Target, the Veg protein from Bacillota: MAVEKHTTVEDIKHHLEENVGRKVFIRAHKGRRRYLETEGVLVQTYPKLFVVNLDQSNAVRRRSYTYADVLTENVEVTIDNQRVGFN

Starting design, an 84-residue minibinder: NNNARSLRQMRRLAREVNRFADEAQAVVDRNRGKSTAEKRRLLLRVMRRSVRRLRRALRRGLISEDIVDEFKAVAEFIMGELLQ

In silico complex, binder last:
Amino acid sequence: MAVEKHTTVEDIKHHLEENVGRKVFIRAHKGRRRYLETEGVLVQTYPKLFVVNLDQSNAVRRRSYTYADVLTENVEVTIDNQRVGFN
Amino acid sequence: NNNARSLRQMRRLAREVNRFADEAQAVVDRNRGKSTAEKRRLLLRVMRRSVRRLRRALRRGLISEDIVDEFKAVAEFIMGELLQ
């Protein structure tokens, strides 16, 4: 039986660091139970945040999120059909 | 406590980076006909405004210097991407 792993900010950071350059699916809160759902590319990681380039109609929009935002599910990041921060 | 303070600092960093990214994109969009050097000068003004806001927060004890340093690193990366 697999033991459920307790995810940390550092786990999320390491997962993203291994996947710089990969296509990502982002679901982020817009408030009032609304979500932004879009695809993009994970372009860089930093000690506290990561940067994604999101496909937004006629332009690329650069957004950053903290690893804590992923841990608290304020933003959901999926790479290769695997949600970051979940096993 | 320290965890709540750290979260607030991270949120402030992300908010300022995202504000910078949006403002910088708008500057480039409005100035597509200008040289790379002219666009860079305009983008540096945007970055300096963001840094001033963060330095006010630093003076008020709301963030640490590493937040300002990380903002600058991310902003420089974004400017490089915008000027390609």

The site is a patch of β-sheet and the loop beside it. Target Val43, Tyr46 and Leu49 offer nonpolar surface, Lys48 projects from the loop, and a strand presents Arg61, Arg62, Arg63, Ser64 and Thr66. The binder meets this patch with helices 1 and 3. All structures and binding outcomes here are computed predictions, with no measured affinities behind them.

Each design makes substitutions in the incumbent, the best binder so far, and is compared with it. The first, A14Y in helix 1, is predicted to bind far more weakly. Ala14 only grazes target Leu49, Ser64 and Thr66. The tyrosine leans on Thr66, while binder Met10 loses its hold on that residue, suggesting too little room for a ring.

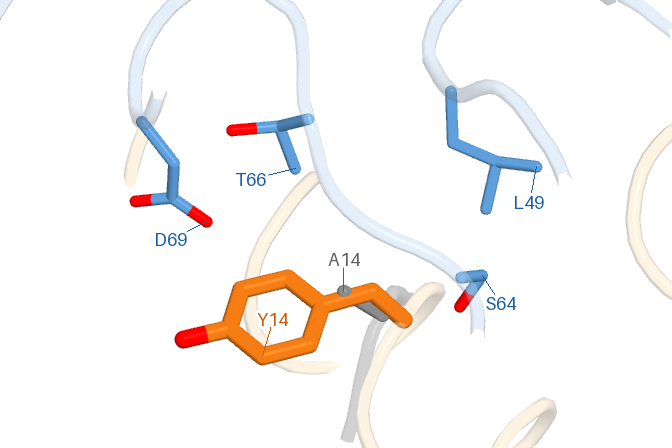
A14Y beside target Leu49, Ser64, Thr66 and Asp69, with the old side chain gray, the new one orange and target residues blue. In every panel, a dashed line is a polar contact in that particular model; the text follows the consensus of the predictions, so the two can differ.

With N2L, computed binding goes up. Asn2, in the binder's N-terminal loop, has no lasting partner, whereas leucine rests against target Val9 and Ala68. Binder Met10 also reaches Ala68, so the gain probably comes from a small hydrophobic cluster at the edge of the site. This design becomes the incumbent.

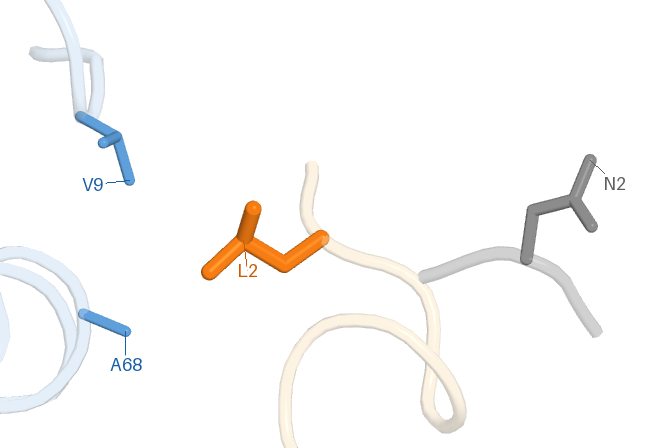
N2L near target Val9 and Ala68, with the old binder laid onto the new pose.

The predicted effect of V74M/F77T in helix 3 is strongly negative. Val74 lies against target Tyr46 and Leu49, and Phe77 covers Val43 and Gln44. After the substitutions the binder sits differently, with Met74 on target Lys48 and Leu49, and Thr77 on Tyr46 and Leu49. Either change could drive the shift.

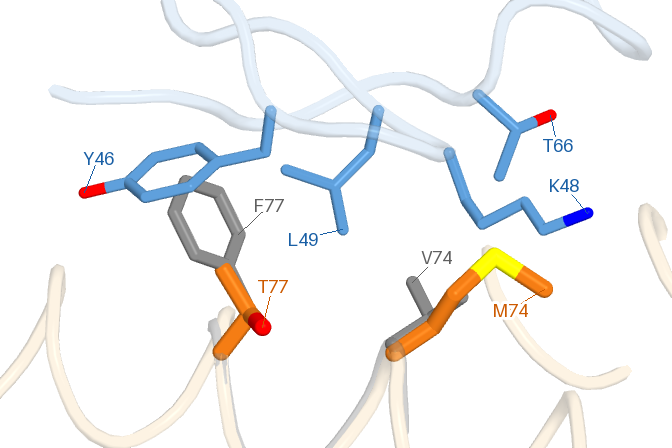
V74M/F77T with target Tyr46, Lys48, Leu49 and Thr66, the old binder overlaid on the new pose.

A14S/E81Q is predicted to bind more tightly. Serine, scarcely larger than the loosely touching alanine, hydrogen-bonds to both the backbone and side chain of target Ser64. In helix 3, Gln81 hydrogen-bonds to target Arg62, which Glu81 only brushes in the incumbent. Both changes plausibly help, but their shares cannot be separated. The incumbent is now N2L/A14S/E81Q.

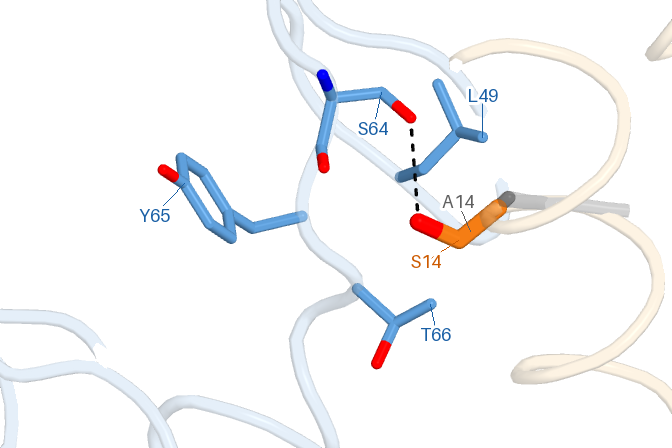
A14S beside target Leu49, Ser64, Tyr65 and Thr66.

K72R leaves computed binding essentially unchanged. Neither side chain at this helix 3 position engages the target, and the charge is conserved. A salt bridge appears between binder Arg11 and target Asp69 without evident benefit, and the incumbent stays.

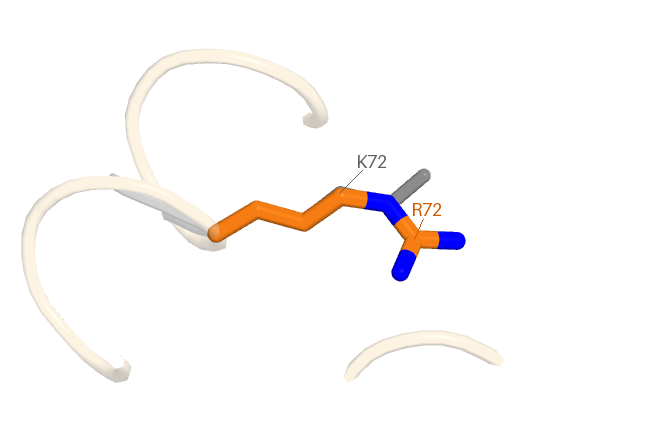
K72R, with no target residue close enough to draw.

V74G/F77N is predicted to weaken binding greatly. Glycine gives up valine's packing against target Tyr46 and only skims Leu49 and Val51. Asn77 touches and hydrogen-bonds to Tyr46 but leaves Val43 and Gln44. Helix 1 also suffers, losing Ser14's bond to the target Ser64 side chain and Val17's contact with Leu49. New contacts from binder Arg11 and Asp66 apparently cannot make up for the lost nonpolar bulk, and glycine may also destabilize the helix.

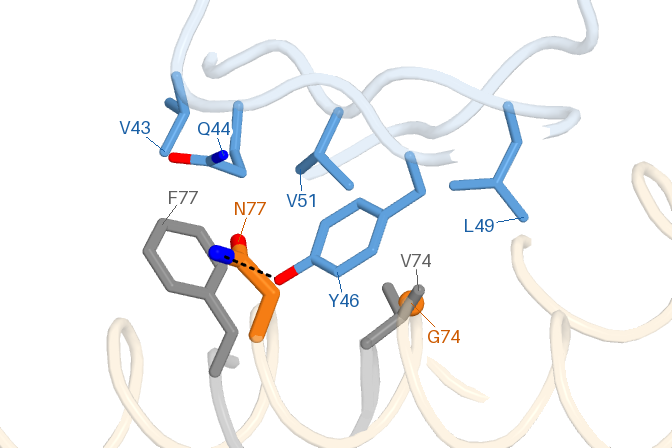
V74G/F77N facing target Val43, Gln44, Tyr46, Leu49 and Val51.

Computed binding goes down sharply with M10Q/N18V, both in helix 1. In the incumbent, Met10 spans target Lys48, Thr66 and Ala68, while Asn18 lies along Arg63 and hydrogen-bonds to the backbone and side chain of Ser64. Glutamine makes the first position polar, and valine cannot form the second's side-chain bonds. The complex is too uncertain for new contacts to be read.

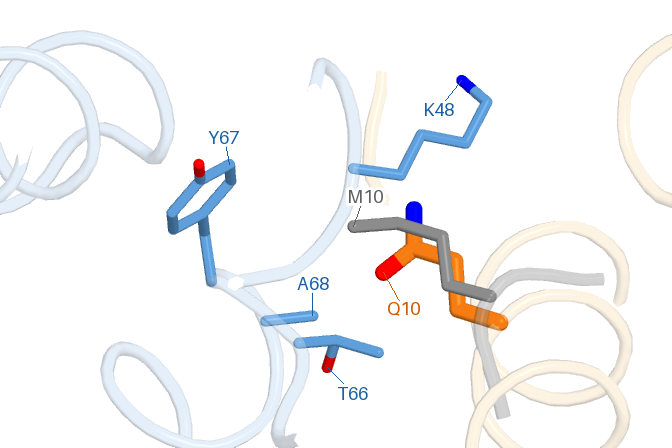
M10Q near target Lys48, Thr66, Tyr67 and Ala68.

A21Y in helix 1 has a large negative predicted effect. Ala21 sits against target Arg62, and tyrosine keeps that contact while adding a hydrogen bond to the arginine's backbone. The contacts do not explain the loss, though the ring may be too bulky here.

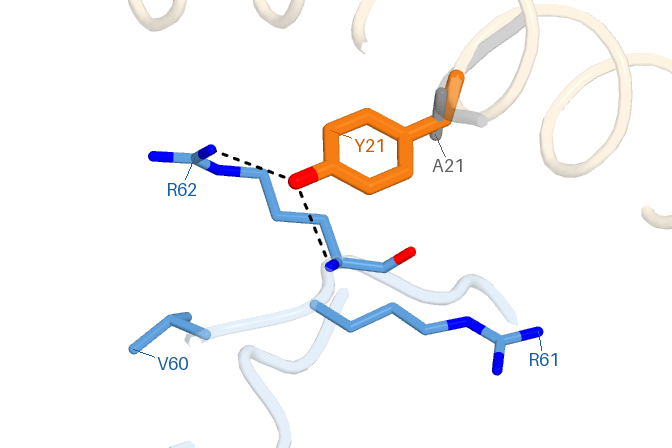
A21Y beside target Val60, Arg61 and Arg62.

N1A/Q81F is predicted to bind much more weakly. The binder's terminal Asn1 only grazes target Thr8 and Val9, and alanine keeps no regular contact. Phe81 lies on target Val43 and Arg62 but cannot make glutamine's hydrogen bond. That missing bond is the likelier cause, although the pair leaves it unproven.

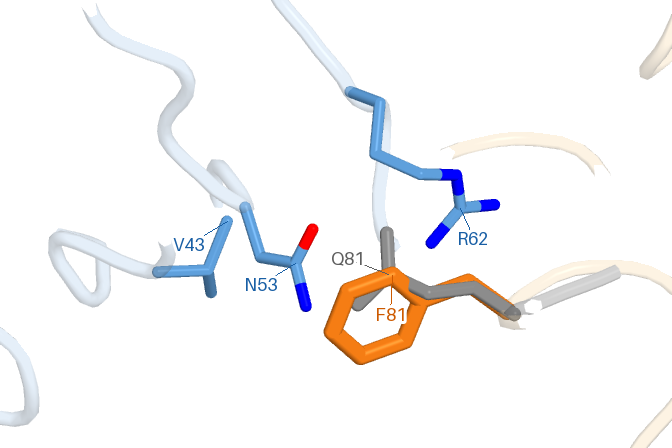
Q81F among target Val43, Asn53 and Arg62.

For E70I/Q81A, computed binding also falls a long way. Glu70 in helix 3 nestles against target Tyr46, Pro47 and Lys48 and hydrogen-bonds to the backbone of Lys48 and Leu49, where a carboxylate suits the loop's amide groups. Isoleucine retains only the packing with Pro47 and Lys48, and Ala81 hardly reaches Arg62. Binder Leu13, Gln25 and Val74 lose contacts too, suggesting that both helices loosen.

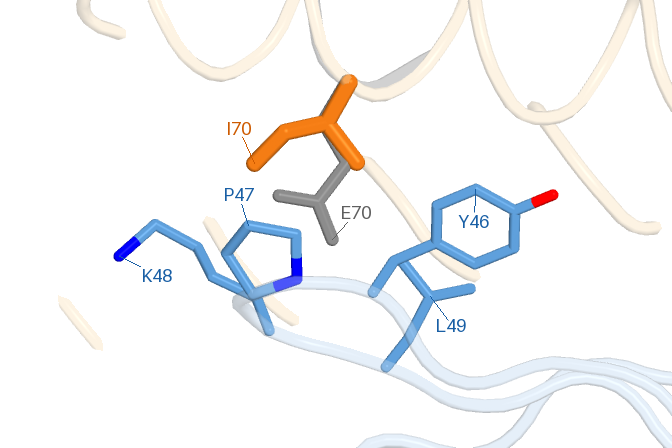
E70I at target Tyr46, Pro47, Lys48 and Leu49.

N18F/D66Q is predicted to weaken binding severely. Phenylalanine cannot reproduce Asn18's hydrogen bonds to target Ser64, and glutamine removes the helix 3 charge that pairs with target Lys48. No reliable binding arrangement emerges, so the substitutions cannot be judged separately here.

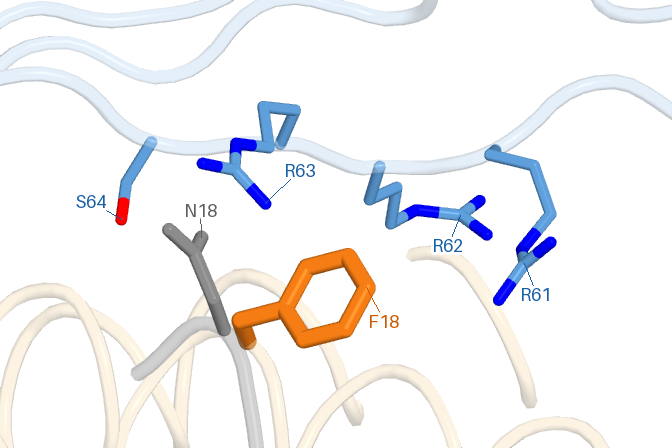
N18F beside target Arg61, Arg62, Arg63 and Ser64.

The predicted effect of A21E/E70Q is negative. Glu21 keeps alanine's contact with target Arg62 and adds a salt bridge. Gln70 preserves the packing against the target loop and the bond to the Lys48 backbone, but drops the bond to Leu49. Binder Ser14 also lets go of target Ser64, and Val17 of Leu49. These losses seem to outweigh the new charge pair.

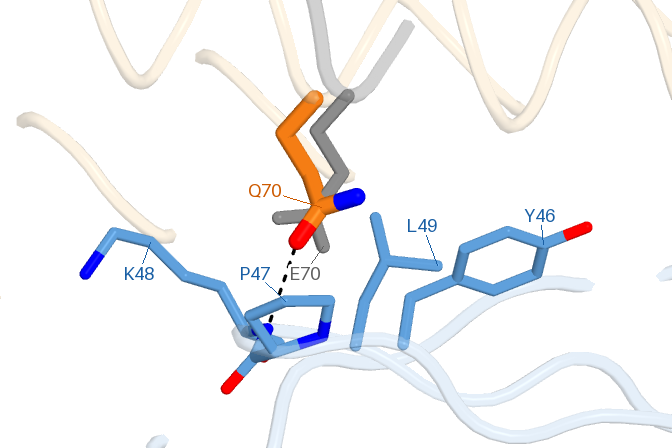
E70Q against target Tyr46, Pro47, Lys48 and Leu49.

With D22S alone, computed binding goes down. Asp22 in helix 1 forms a salt bridge with target Arg61, whereas the shorter, neutral serine finds no consistent partner. An acid appears useful opposite this arginine-rich strand.

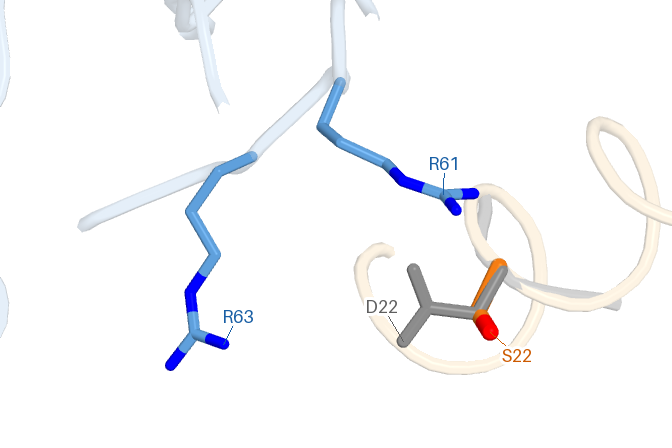
D22S near target Arg61 and Arg63.

V74M on its own is predicted to bind far more weakly. Methionine still touches target Tyr46 and Leu49, but binder Val17 comes off Leu49 and Met10 off Ala68. The longer side chain may prop helix 1 away from the target. It could likewise account for much of the V74M/F77T result, leaving the role of Phe77 unsettled.

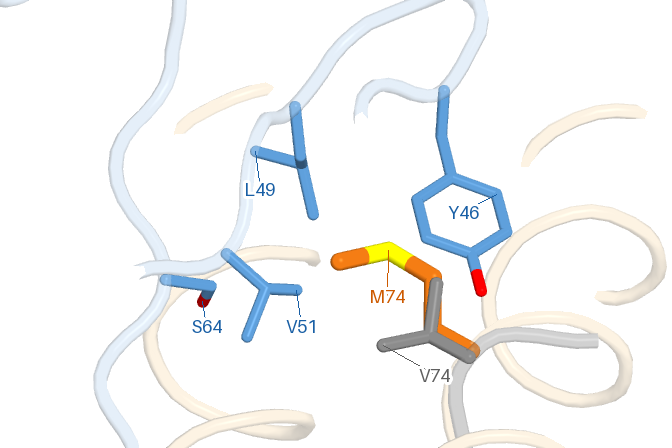
V74M among target Tyr46, Leu49, Val51 and Ser64.

D66N has no appreciable predicted effect, and the incumbent stands. The salt bridge to target Lys48 fades to a glancing contact, so this charge pair seems dispensable. That points to position 18 as the more probable source of the N18F/D66Q loss.

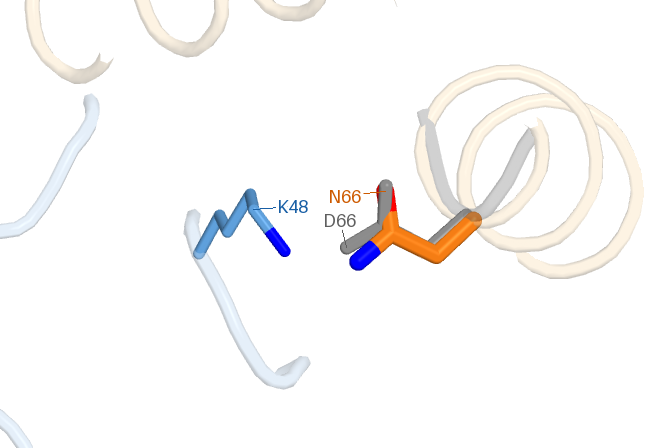
D66N beside target Lys48.

Q81N is predicted to weaken binding. Asparagine has the same amide on a chain one carbon shorter, and it seems to fall short of hydrogen-bonding to target Arg62. Binder Val74 also loses its contact with target Leu49. Reach appears to matter here as well as polarity.

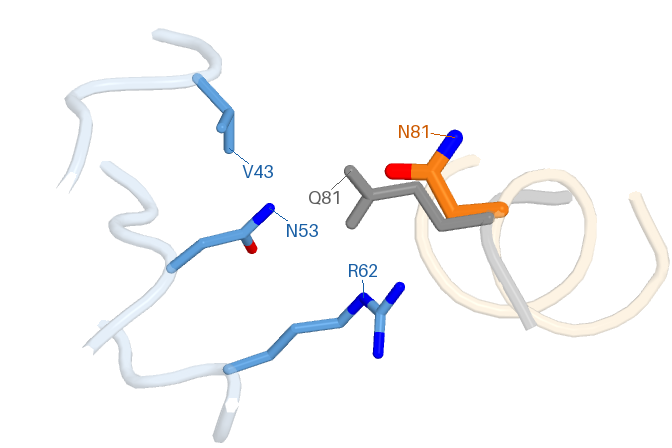
Q81N near target Val43, Asn53 and Arg62.

Computed binding holds about level with M10F. The ring keeps methionine's contacts with target Lys48 and Thr66 but misses Ala68, while salt bridges appear from binder Arg11 to target Asp69 and from binder Glu70 to Lys48. The position seems to accept another large hydrophobic residue, and the incumbent keeps Met10.

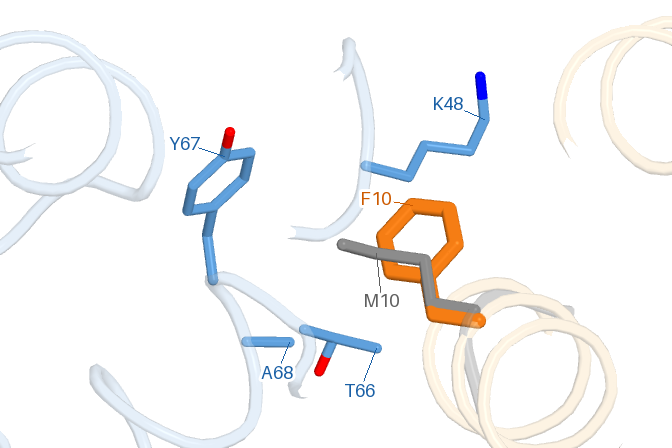
M10F with target Lys48, Thr66, Tyr67 and Ala68.

N18H/E70S is predicted to bind much more weakly, and the binder's placement becomes uncertain. Histidine may not match asparagine's geometry at target Ser64, and serine is probably too short to replace glutamate at the Lys48 and Leu49 backbone. Either loss could be responsible.

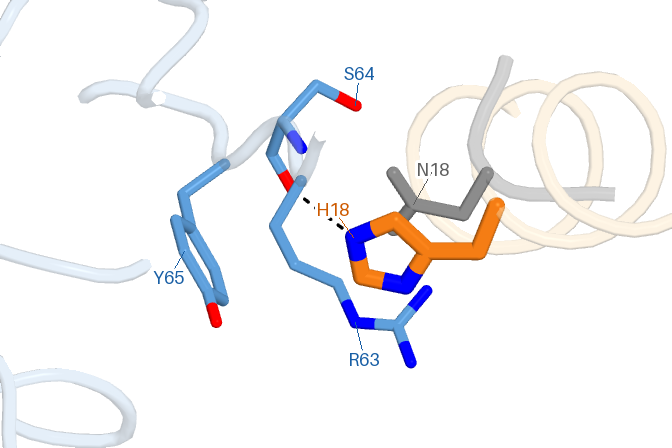
N18H beside target Arg63, Ser64 and Tyr65.

The best design overall is N2L/A14S/E81Q, which has a confidently modelled interface and is predicted to bind far more tightly than the start.

Final sequence: NLNARSLRQMRRLSREVNRFADEAQAVVDRNRGKSTAEKRRLLLRVMRRSVRRLRRALRRGLISEDIVDEFKAVAEFIMGQLLQ

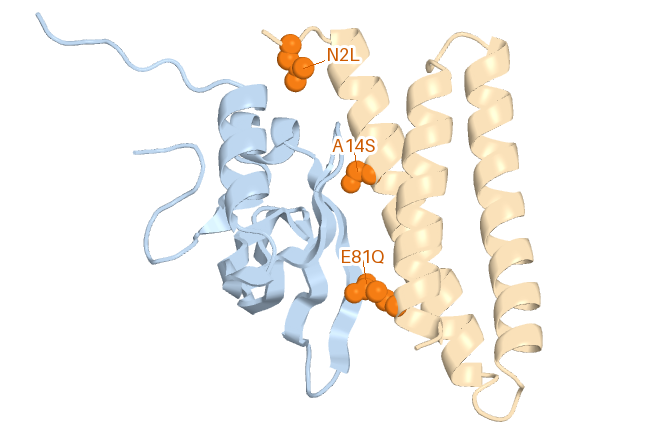
The final complex, with the target pale blue, the binder pale orange and side chains that differ from the start as orange spheres.

The predictions favor a binder with closely fitted nonpolar packing flanked by hydrogen bonds. Binder Leu13, Val17 and Val74 surround target Leu49, and valine suits position 74 better than the longer methionine. Leu2 extends the packing to target Val9 and Ala68, position 10 takes methionine or phenylalanine, and Phe77 covers target Val43 and Gln44.

Among polar contacts, the models favor a small hydroxyl at position 14 and asparagine at 18 for target Ser64, and glutamate at 70 for the Lys48 and Leu49 backbone. They also favor an acid at 22 for target Arg61 and the reach of glutamine at 81 for Arg62. The support for Ser14, Asn18, Glu70 and Phe77 comes from paired substitutions and is less direct. The charge at binder position 66 looks optional, and lysine or arginine serves at 72.

The predictions argue against tyrosine at 14 or 21, stripping nonpolar bulk from 74 and 77 together, and trading the hydrogen-bonding side chains for hydrophobic ones. They also caution against adding a contact at the expense of those that already seat the two helices.